# Tuning an antibody against a Halobacterial output domain protein

The target is a Halobacterial output domain-containing protein from Rhodobacterales, possibly just one domain of it. The binder is an antibody Fv with a heavy chain (HC) and a light chain (LC).

Target sequence: MTITATIDEHEAVTLTYTRMNTTSNLGVPDAASFADDLLSTFNPEQADIVRAGYNILVTAEGVTVEVYPNSFPIPWQHIASVVEQLNA

Starting design: VH: QVQLVQSGAEVKKPGASVKVSCKASGYTFTSYAINWVRQATGQGLEWMGWMYPGDGKTGYAQKFQGRVTMTRNTSISTAYMELSSLRSEDTAVYYCARNPQVDRRKGKKYTSVWGQGTTVTVSS VL: QSVLTQPPSVSAAPGQKVTISCSGSSSYMEEGLVYWYQQLPGTAPKLLIYSYSLRVSGIPDRFSGSKSGTSATLGITGLQTGDEADYYCGTSNRSGGYTAVFGGGTKLTVL

Here is the predicted structure of the unmutated complex.
């Protein structure tokens, strides 16, 4: 399972999930703070993060990124890599 | 400005307890976990645990489980760490530290705030 | 013994470069966030680098961080006498509950 993340010149993030040659993705608008929001979930008991273009729900297994009506789960073990890709 | 101010130095005998306070200012105290970290003279940093002031929930490093209690009083924005059954090897400087966080109001500044440290000396 | 391994000391002359390594298990080094702290004598630690390579605002770009597998590296170029300090790597991990740990520390001497 591979999760990749890119950000464009309009500060929109694309998250891509790849497994067994199947891909799916989520576009995250207004995502200037998205990497910082992911880092903040490493605070114990971090509350869900609500933004104009997306929400980040903290779960036992990781986070769920919501861009209504779609969602994209990121397990804890993948968050550091996603942040690194967005800050490269 | 974000600040953590700790209580003063303590001298204790073996077997006693110590309670160190950490008063927060300049941010929403209930929104960020407080870590406690200690450092014996000439030694490295040692993480003791975390406490979340919003609900008082804690997680302790295994080494300190059963001897440490981390609490808070939200009405005065103050965190506490109490260590019991003190031994000479507990002699150290004890720090409180807020988890690193982005401060969006300051142009995406990443901040890490540490208290000034509290020296605890355990001697017979 | 520290969960994260650092060399106990490094030294170099002013103007030179040093690197300080930090290694540990994959759960700390690959799945966790990695931080670097500077501790000047008699002071609390100061965060330099978060998430392997990201500099805290106001930290000069002669401080850099990188990773390779289960190892992280702090690089300091253009060494100054004021850089003489203890340097710690630290990690935090959320898998299986929140935990944090520090490396044993590295004493940097500027000769």
């Amino acid at each position: 399972m591979t999760i990749t993340a890119t950000i464009d010149e309009h500060e929109a993030v694309t998250l891509t999930y790849t497994r067994m040659n199947t891909t799916s993705n989520l576009g995250v608008p207004d995502a200037a703070s998205f990497a910082d929001d992911l880092l903040s979930t490493f605070n114990p008991e971090q509350a869900d993060i609500v933004r104009a273009g997306y929400n980040i729900l903290v779960t036992a297994e990781g986070v769920t990124v919501e861009v209504y009506p779609n969602s994209f789960p990121i397990p804890w073990q993948h968050i550091a890599s996603v942040v690194e890709q967005l800050n490269a | 400005q974000v600040q953590l101010v700790q209580s003063g130095a303590e001298v204790k005998k073996p077997g006693a307890s110590v309670k160190v306070s950490c008063k927060a200012s300049g941010y929403t105290f209930t929104s960020y976990a407080i870590n406690w970290v200690r450092q014996a003279t000439g030694q490295g940093l040692e993480w003791m645990g975390w406490m979340y002031p919003g609900d008082g929930k804690t997680g302790y490093a295994q080494k300190f489980q059963g001897r440490v209690t981390m609490t808070r009083n939200t009405s005065i924005s103050t965190a506490y760490m109490e260590l019991s059954s003190l031994r000479s090897e507990d002699t150290a400087v004890y720090y409180c530290a807020r988890n690193p966080q982005v401060d969006r109001r300051k142009g995406k500044k990443y901040t890490s705030v540490w208290g000034q440290g509290t020296t605890v000396t355990v001697s017979s | 013994q520290s969960v994260l391994t650092q060399p106990p000391s490094v030294s170099a002359a002013p103007g030179q470069k040093v690197t300080i390594s930090c290694s540990g298990s994959s759960s700390y080094m690959e799945e966790g966030l990695v931080y670097w702290y500077q501790q000047l004598p008699g002071t609390a630690p100061k965060l330099l680098i978060y998430s392997y390579s990201l500099r805290v605002s106001g930290i000069p770009d002669r401080f850099s961080g990188s990773k390779s597998g289960t190892s992280a590296t702090l690089g300091i170029t253009g060494l100054q006498t004021g850089d003489e300090a203890d340097y710690y790597c630290g990690t935090s991990n959320r898998s299986g509950g929140y935990t944090a740990v520090f490396g044993g520390g590295t004493k940097l001497t500027v000769l």

The site takes in a helix bearing D36, L39 and F42, the following loop from N43 to Q46, and a helical stretch from W76 to N87. Binder residues carry an HC or LC prefix, and target residues have none. Numbering runs sequentially along each chain, without an antibody numbering scheme.

All structures and binding outcomes here are predictions, unsupported by any affinity measurement. Each round applies one or more swaps to the parent, the best design so far, and is judged against it.

## Around the target's F42 to E45 segment

Problem 1. HC W50, in CDR-H2, rests against P44 and E45. What does HC W50->R do?

Solution. HC W50->R underperforms in silico and is dropped. Arginine might seem a natural partner for E45, but the variant cannot be placed reliably on the target. Possibly the charge does not make up for losing tryptophan's broad face against P44.

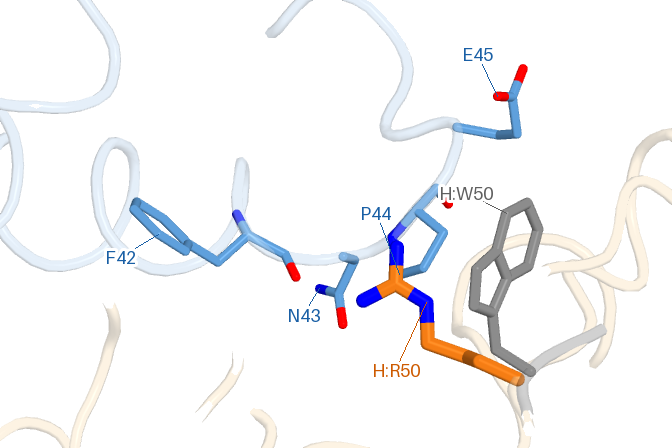
HC W50->R overlaid on the parent's pose near F42, N43, P44 and E45, with the old side chain gray, the new one orange and target residues blue. The close-ups each come from a single predicted structure, whose polar contacts are dashed; the discussion ignores those that don't recur across predictions.

Problem 2. How does HC W50->Y + LC S92->D fare?

Solution. This pair is predicted to bind worse, so the parent stays. No dependable pose emerges. Tyrosine offers P44 and E45 a smaller ring, while aspartate puts a charge where LC S92 grazes the nonpolar F42. Either swap could be responsible.

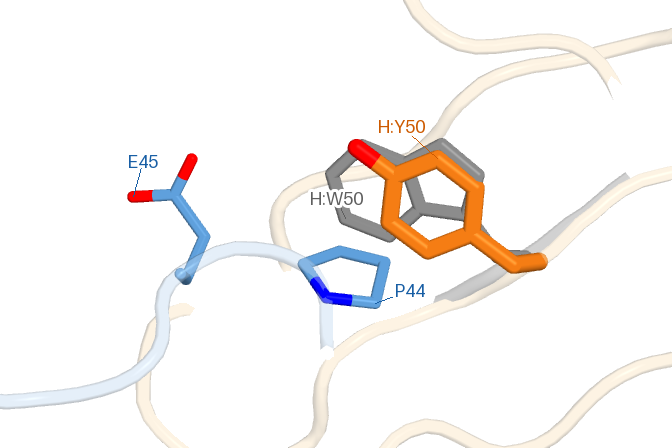
HC W50->Y overlaid on the parent's pose, beside P44 and E45.

Problem 3. LC R94, in CDR-L3, lies against F42 and W76. What follows from LC R94->Y?

Solution. Predicted binding is greatly reduced by LC R94->Y, and the swap is discarded. Besides touching those rings, the parent's arginine hydrogen-bonds to the backbone of T41 and N43. The variant's placement is uncertain, but a rigid tyrosine probably cannot reproduce arginine's flexible reach and hydrogen bonding.

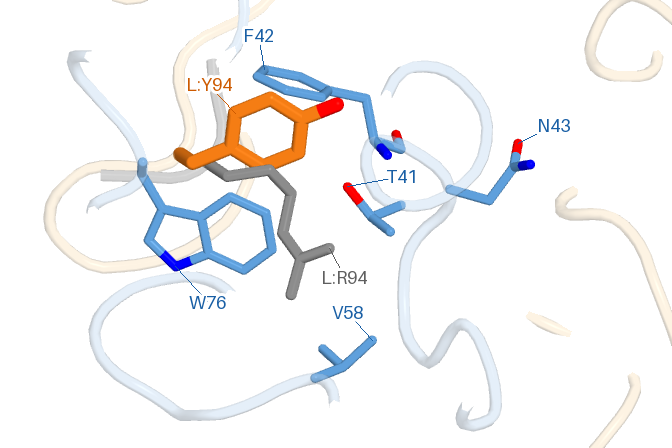
LC R94->Y overlaid on the parent's pose, among T41, F42, N43, V58 and W76.

Problem 4. What happens with HC A33->S + HC N99->F, in CDR-H1 and CDR-H3?

Solution. The pair outperforms the starting design in silico and becomes the parent. HC S33 keeps alanine's contact with P44 and adds a hydrogen bond to E45. HC N99 only skims F42, N43 and P44, and phenylalanine there has no consistent target contact.

Elsewhere, LC R94 gains a hydrogen bond to the Q46 backbone, and LC Y98 meets N43. HC W50 loses touch with E45, and HC D55 no longer holds its like charge near that glutamate. This round alone cannot divide the credit between the swaps.

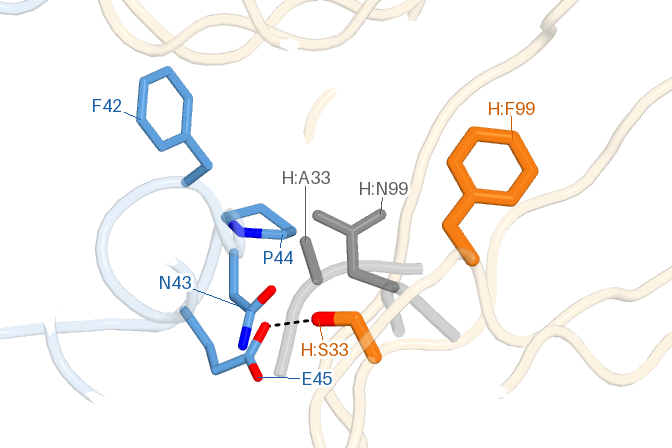
HC A33->S + HC N99->F, shown with F42, N43, P44 and E45.

Problem 5. What about a short polar side chain in CDR-L3, through LC R94->N?

Solution. LC R94->N is expected to hurt binding and is not kept. Asparagine still touches F42 and W76 and bonds to the T41 backbone, and it both packs against and hydrogen-bonds to Q46. Arginine's bonds to the N43 and Q46 backbone disappear, however, suggesting that its reach matters. A new contact between HC K108 and D36 evidently does not compensate.

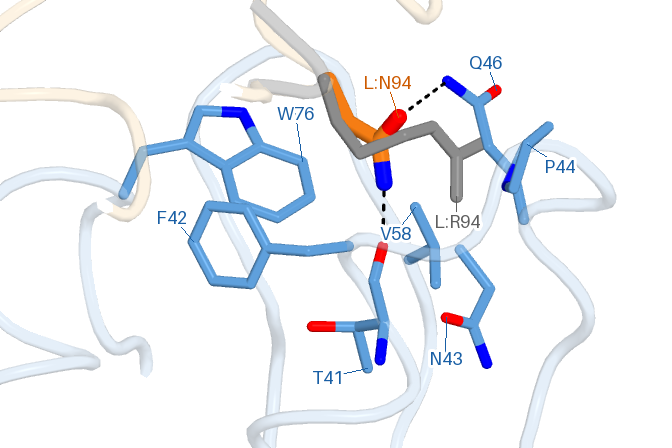
LC R94->N, with nearby residues including T41, F42, N43, Q46 and W76.

Problem 6. What comes of LC L54->I + LC Y98->I, in CDR-L2 and CDR-L3?

Solution. The double swap is predicted to bind far worse and is set aside. In the parent, LC L54 merely brushes V83, E84 and N87, whereas LC Y98 sits against N43 and P44. Losing the ring is the likelier cause, though paired swaps and an unreliable pose leave that open.

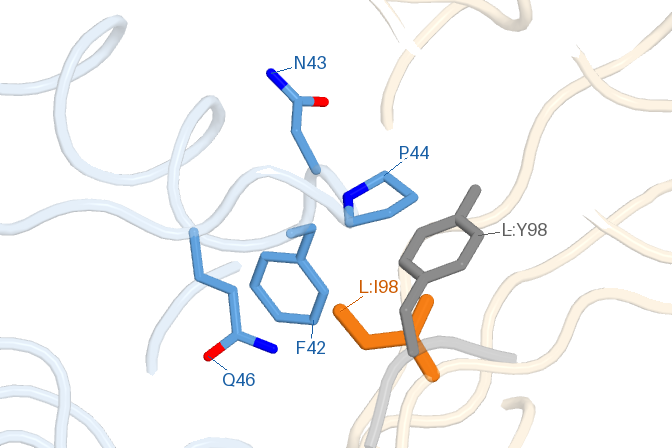
LC Y98->I beside F42, N43, P44 and Q46.

Problem 7. How does HC W50->Y + LC Y98->A compare with the parent?

Solution. It underperforms by a wide margin in silico, leaving the parent in place. Both original rings touch P44, and proline generally packs well against aromatic faces. Shrinking one ring and deleting the other may strip away that support, although there is no trustworthy pose to check.

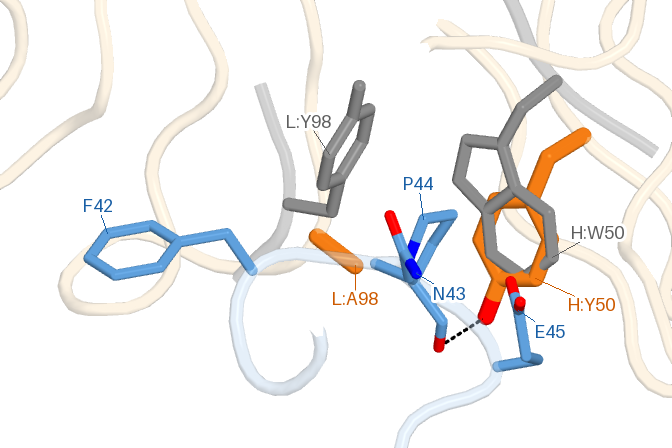
HC W50->Y + LC Y98->A around F42, N43, P44 and E45.

## The D36 helix and its adjoining loop

Problem 8. CDR-H3 faces the charged D36, D37 and R51. What does HC V102->R + HC R104->Y do there?

Solution. Predicted binding is essentially unchanged, and the parent is retained. HC R102 keeps valine's packing against D36 and adds a salt bridge to it. HC Y104 removes a positive charge near R51, but gives up a salt bridge to D37 and hardly reaches either residue. LC Y98 also loses contact with N43. The gains and losses may cancel.

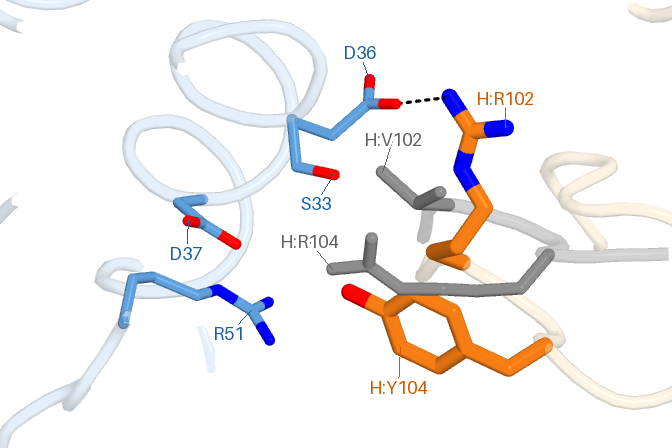
HC V102->R + HC R104->Y, with the target's S33, D36, D37 and R51.

Problem 9. What is the effect of a small hydrophobic residue in CDR-H2, via HC W50->V?

Solution. With HC W50->V, predicted binding is reduced, so tryptophan stays. Valine loses the P44 contact and finds no lasting replacement. HC Y52 now touches P44, and the backbones of HC S31 and HC G54 bond to N43 and E45, respectively. Meanwhile HC S33 loses its bond to E45, and LC R94 its bonds to the N43 and Q46 backbone. The large ring may help seat this loop for its other partners.

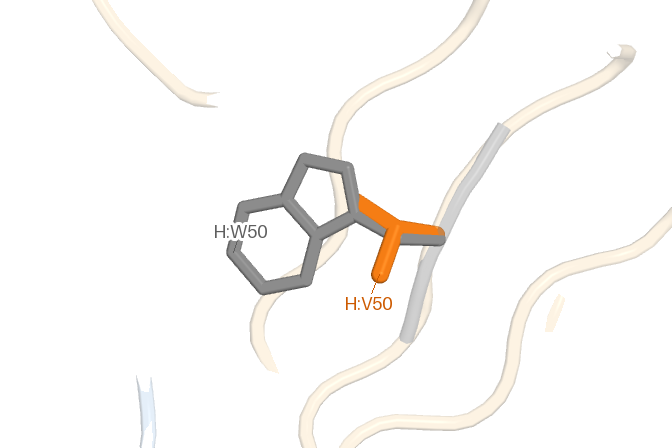
HC W50->V, with the parent overlaid on the new pose and no target residue close enough to draw.

Problem 10. LC L33, in CDR-L1, meets L39 and F42. How does LC L33->Y fare?

Solution. LC L33->Y is predicted to bind worse and is left behind. Tyrosine touches the same residues, while LC R94 gains contact with P44 and LC Y98 loses N43. These contacts do not clearly explain the result; the nonpolar patch may simply suit the smaller leucine.

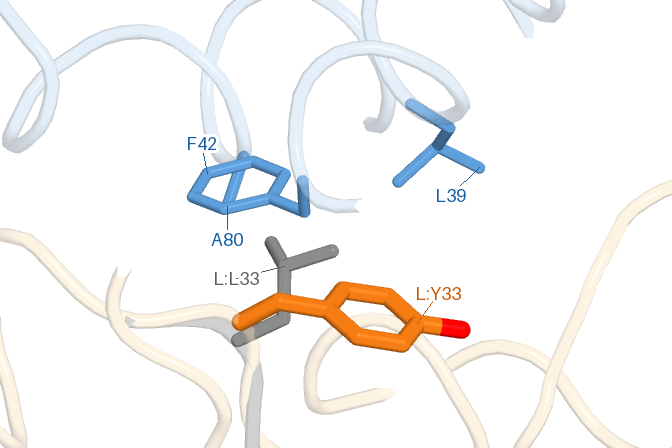
LC L33->Y next to L39, F42 and A80.

Problem 11. HC Q101, in CDR-H3, leans on N43. What does HC Q101->S bring?

Solution. HC Q101->S is expected to help binding and joins the parent. Serine only grazes N43 and no new contact appears, so the contacts offer no explanation. Perhaps a shorter side chain is easier to accommodate beside the loop.

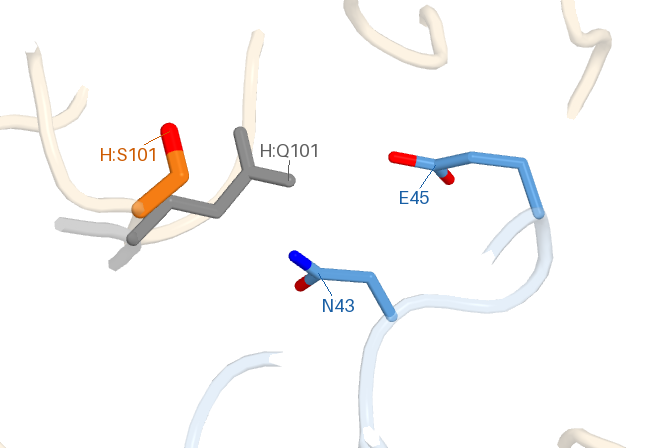
HC Q101->S near N43 and E45.

Problem 12. What happens with HC S33->Y + LC S92->R?

Solution. This combination heavily underperforms in silico, and both serines stay. In the parent, HC S33 hydrogen-bonds to E45 and LC S92 lightly touches F42. Much larger side chains could crowd either spot, but the variant has no reliable pose, and neither swap can be singled out.

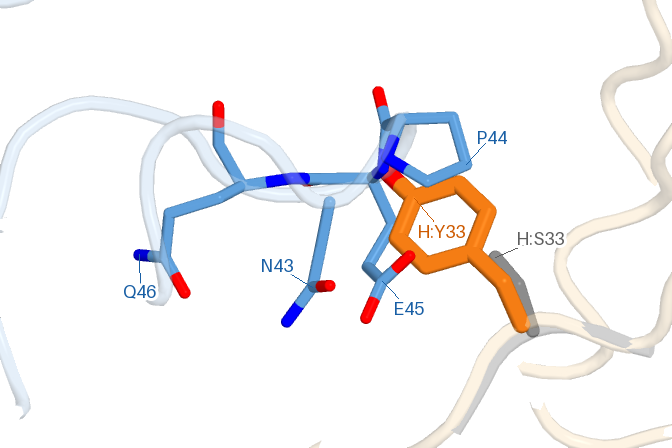
HC S33->Y overlaid on the parent's pose, with N43, P44, E45 and Q46.

## The CDR-H3 and CDR-L3 loops

Problem 13. What does HC F99->N, which restores the starting residue, do in this parent?

Solution. HC F99->N is predicted to bind far worse, so phenylalanine is kept. Yet asparagine gains a hydrogen bond to N43, and LC L54 gains contact with E84, while phenylalanine has no persistent target contact. This single swap shows that HC F99 matters in this parent for reasons the contacts miss. It may support the shape of CDR-H3 or the packing between the chains.

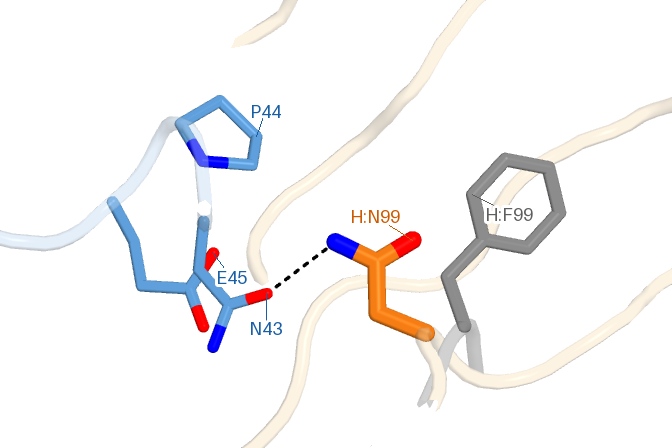
HC F99->N, shown with N43, P44 and E45.

Problem 14. How does HC V102->P + LC N93->K turn out?

Solution. Predicted binding is improved, and both swaps pass into the parent. HC P102 retains valine's contact with D36 and extends it to S40. LC N93 just brushes F42, and lysine there has no stable target contact. Elsewhere, LC Y52 settles against E84 and LC R94 against P44. Proline may stiffen CDR-H3 in a useful shape, but its share of the gain is unknown.

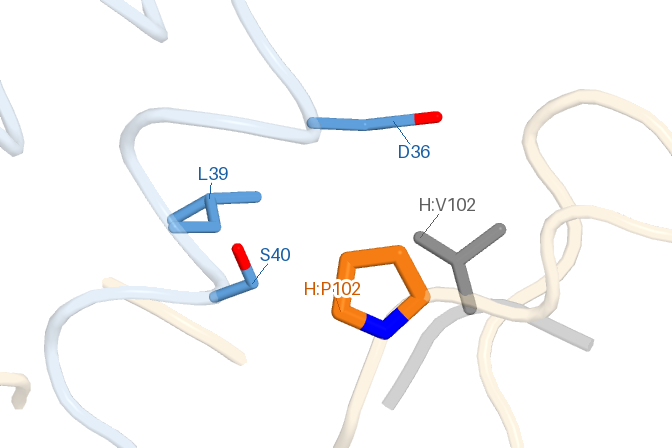
HC V102->P alongside D36, L39 and S40.

Problem 15. LC Y98 now rests on P44. What follows from LC Y98->L?

Solution. LC Y98->L sharply reduces predicted binding and is not carried forward. Leucine still touches P44 and adds F42, and HC S33 gains contacts with P44 and E45. However, LC R94 trades P44 for F42 and loses its bond to the N43 backbone, while LC Y52 leaves E84. Together with the isoleucine and alanine variants, this suggests that tyrosine provides a shape that aliphatic side chains cannot.

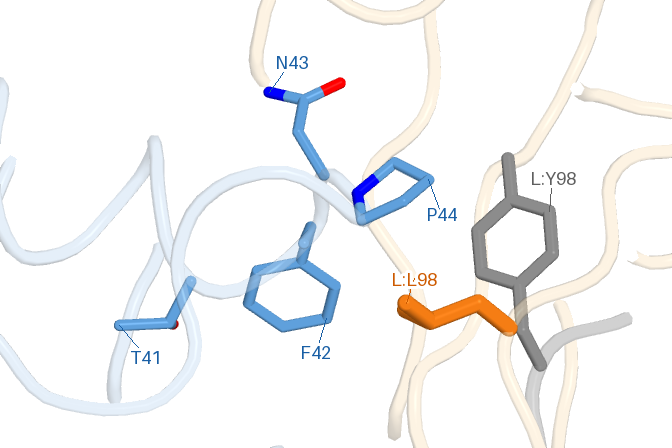
LC Y98->L among T41, F42, N43 and P44.

## The interface as a whole

The best design comes from round 14 and carries HC A33->S + HC N99->F + HC Q101->S + HC V102->P + LC N93->K. It is predicted to bind far better than the start, with moderate confidence in the modelled interface.

Final design: VH: QVQLVQSGAEVKKPGASVKVSCKASGYTFTSYSINWVRQATGQGLEWMGWMYPGDGKTGYAQKFQGRVTMTRNTSISTAYMELSSLRSEDTAVYYCARFPSPDRRKGKKYTSVWGQGTTVTVSS VL: QSVLTQPPSVSAAPGQKVTISCSGSSSYMEEGLVYWYQQLPGTAPKLLIYSYSLRVSGIPDRFSGSKSGTSATLGITGLQTGDEADYYCGTSKRSGGYTAVFGGGTKLTVL

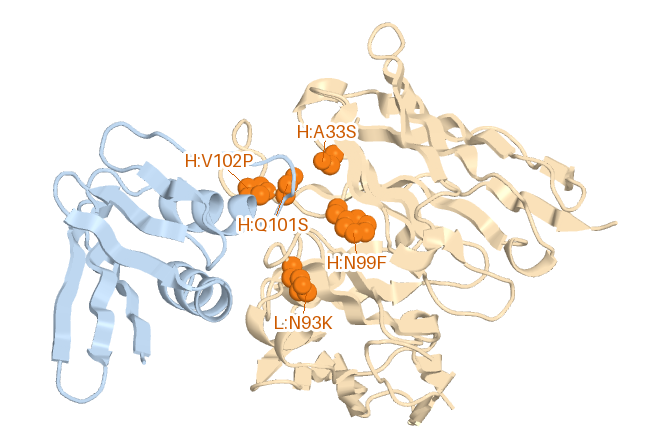
The final complex, with the target pale blue, the binder pale orange and side chains that differ from the start as orange spheres.

The predictions favor a binder that holds the T41 to Q46 segment with rings and hydrogen bonds. That means tryptophan at HC 50 and tyrosine at LC 98 against P44, and arginine at LC 94 reaching the target backbone and W76. Leucine at LC 33 suits L39 and F42. In CDR-H3, they favor phenylalanine at HC 99 and a small serine at HC 101, despite little direct contact. HC S33 bonding to E45, HC P102 against D36 and S40, and LC K93 are supported only as members of paired swaps.

They argue against replacing the rings around P44, exchanging LC R94 for tyrosine or asparagine, or enlarging LC L33 to tyrosine. More tentatively, they disfavor bulk at HC 33 and charge at LC 92. An added contact is no guarantee of better predicted binding on this target.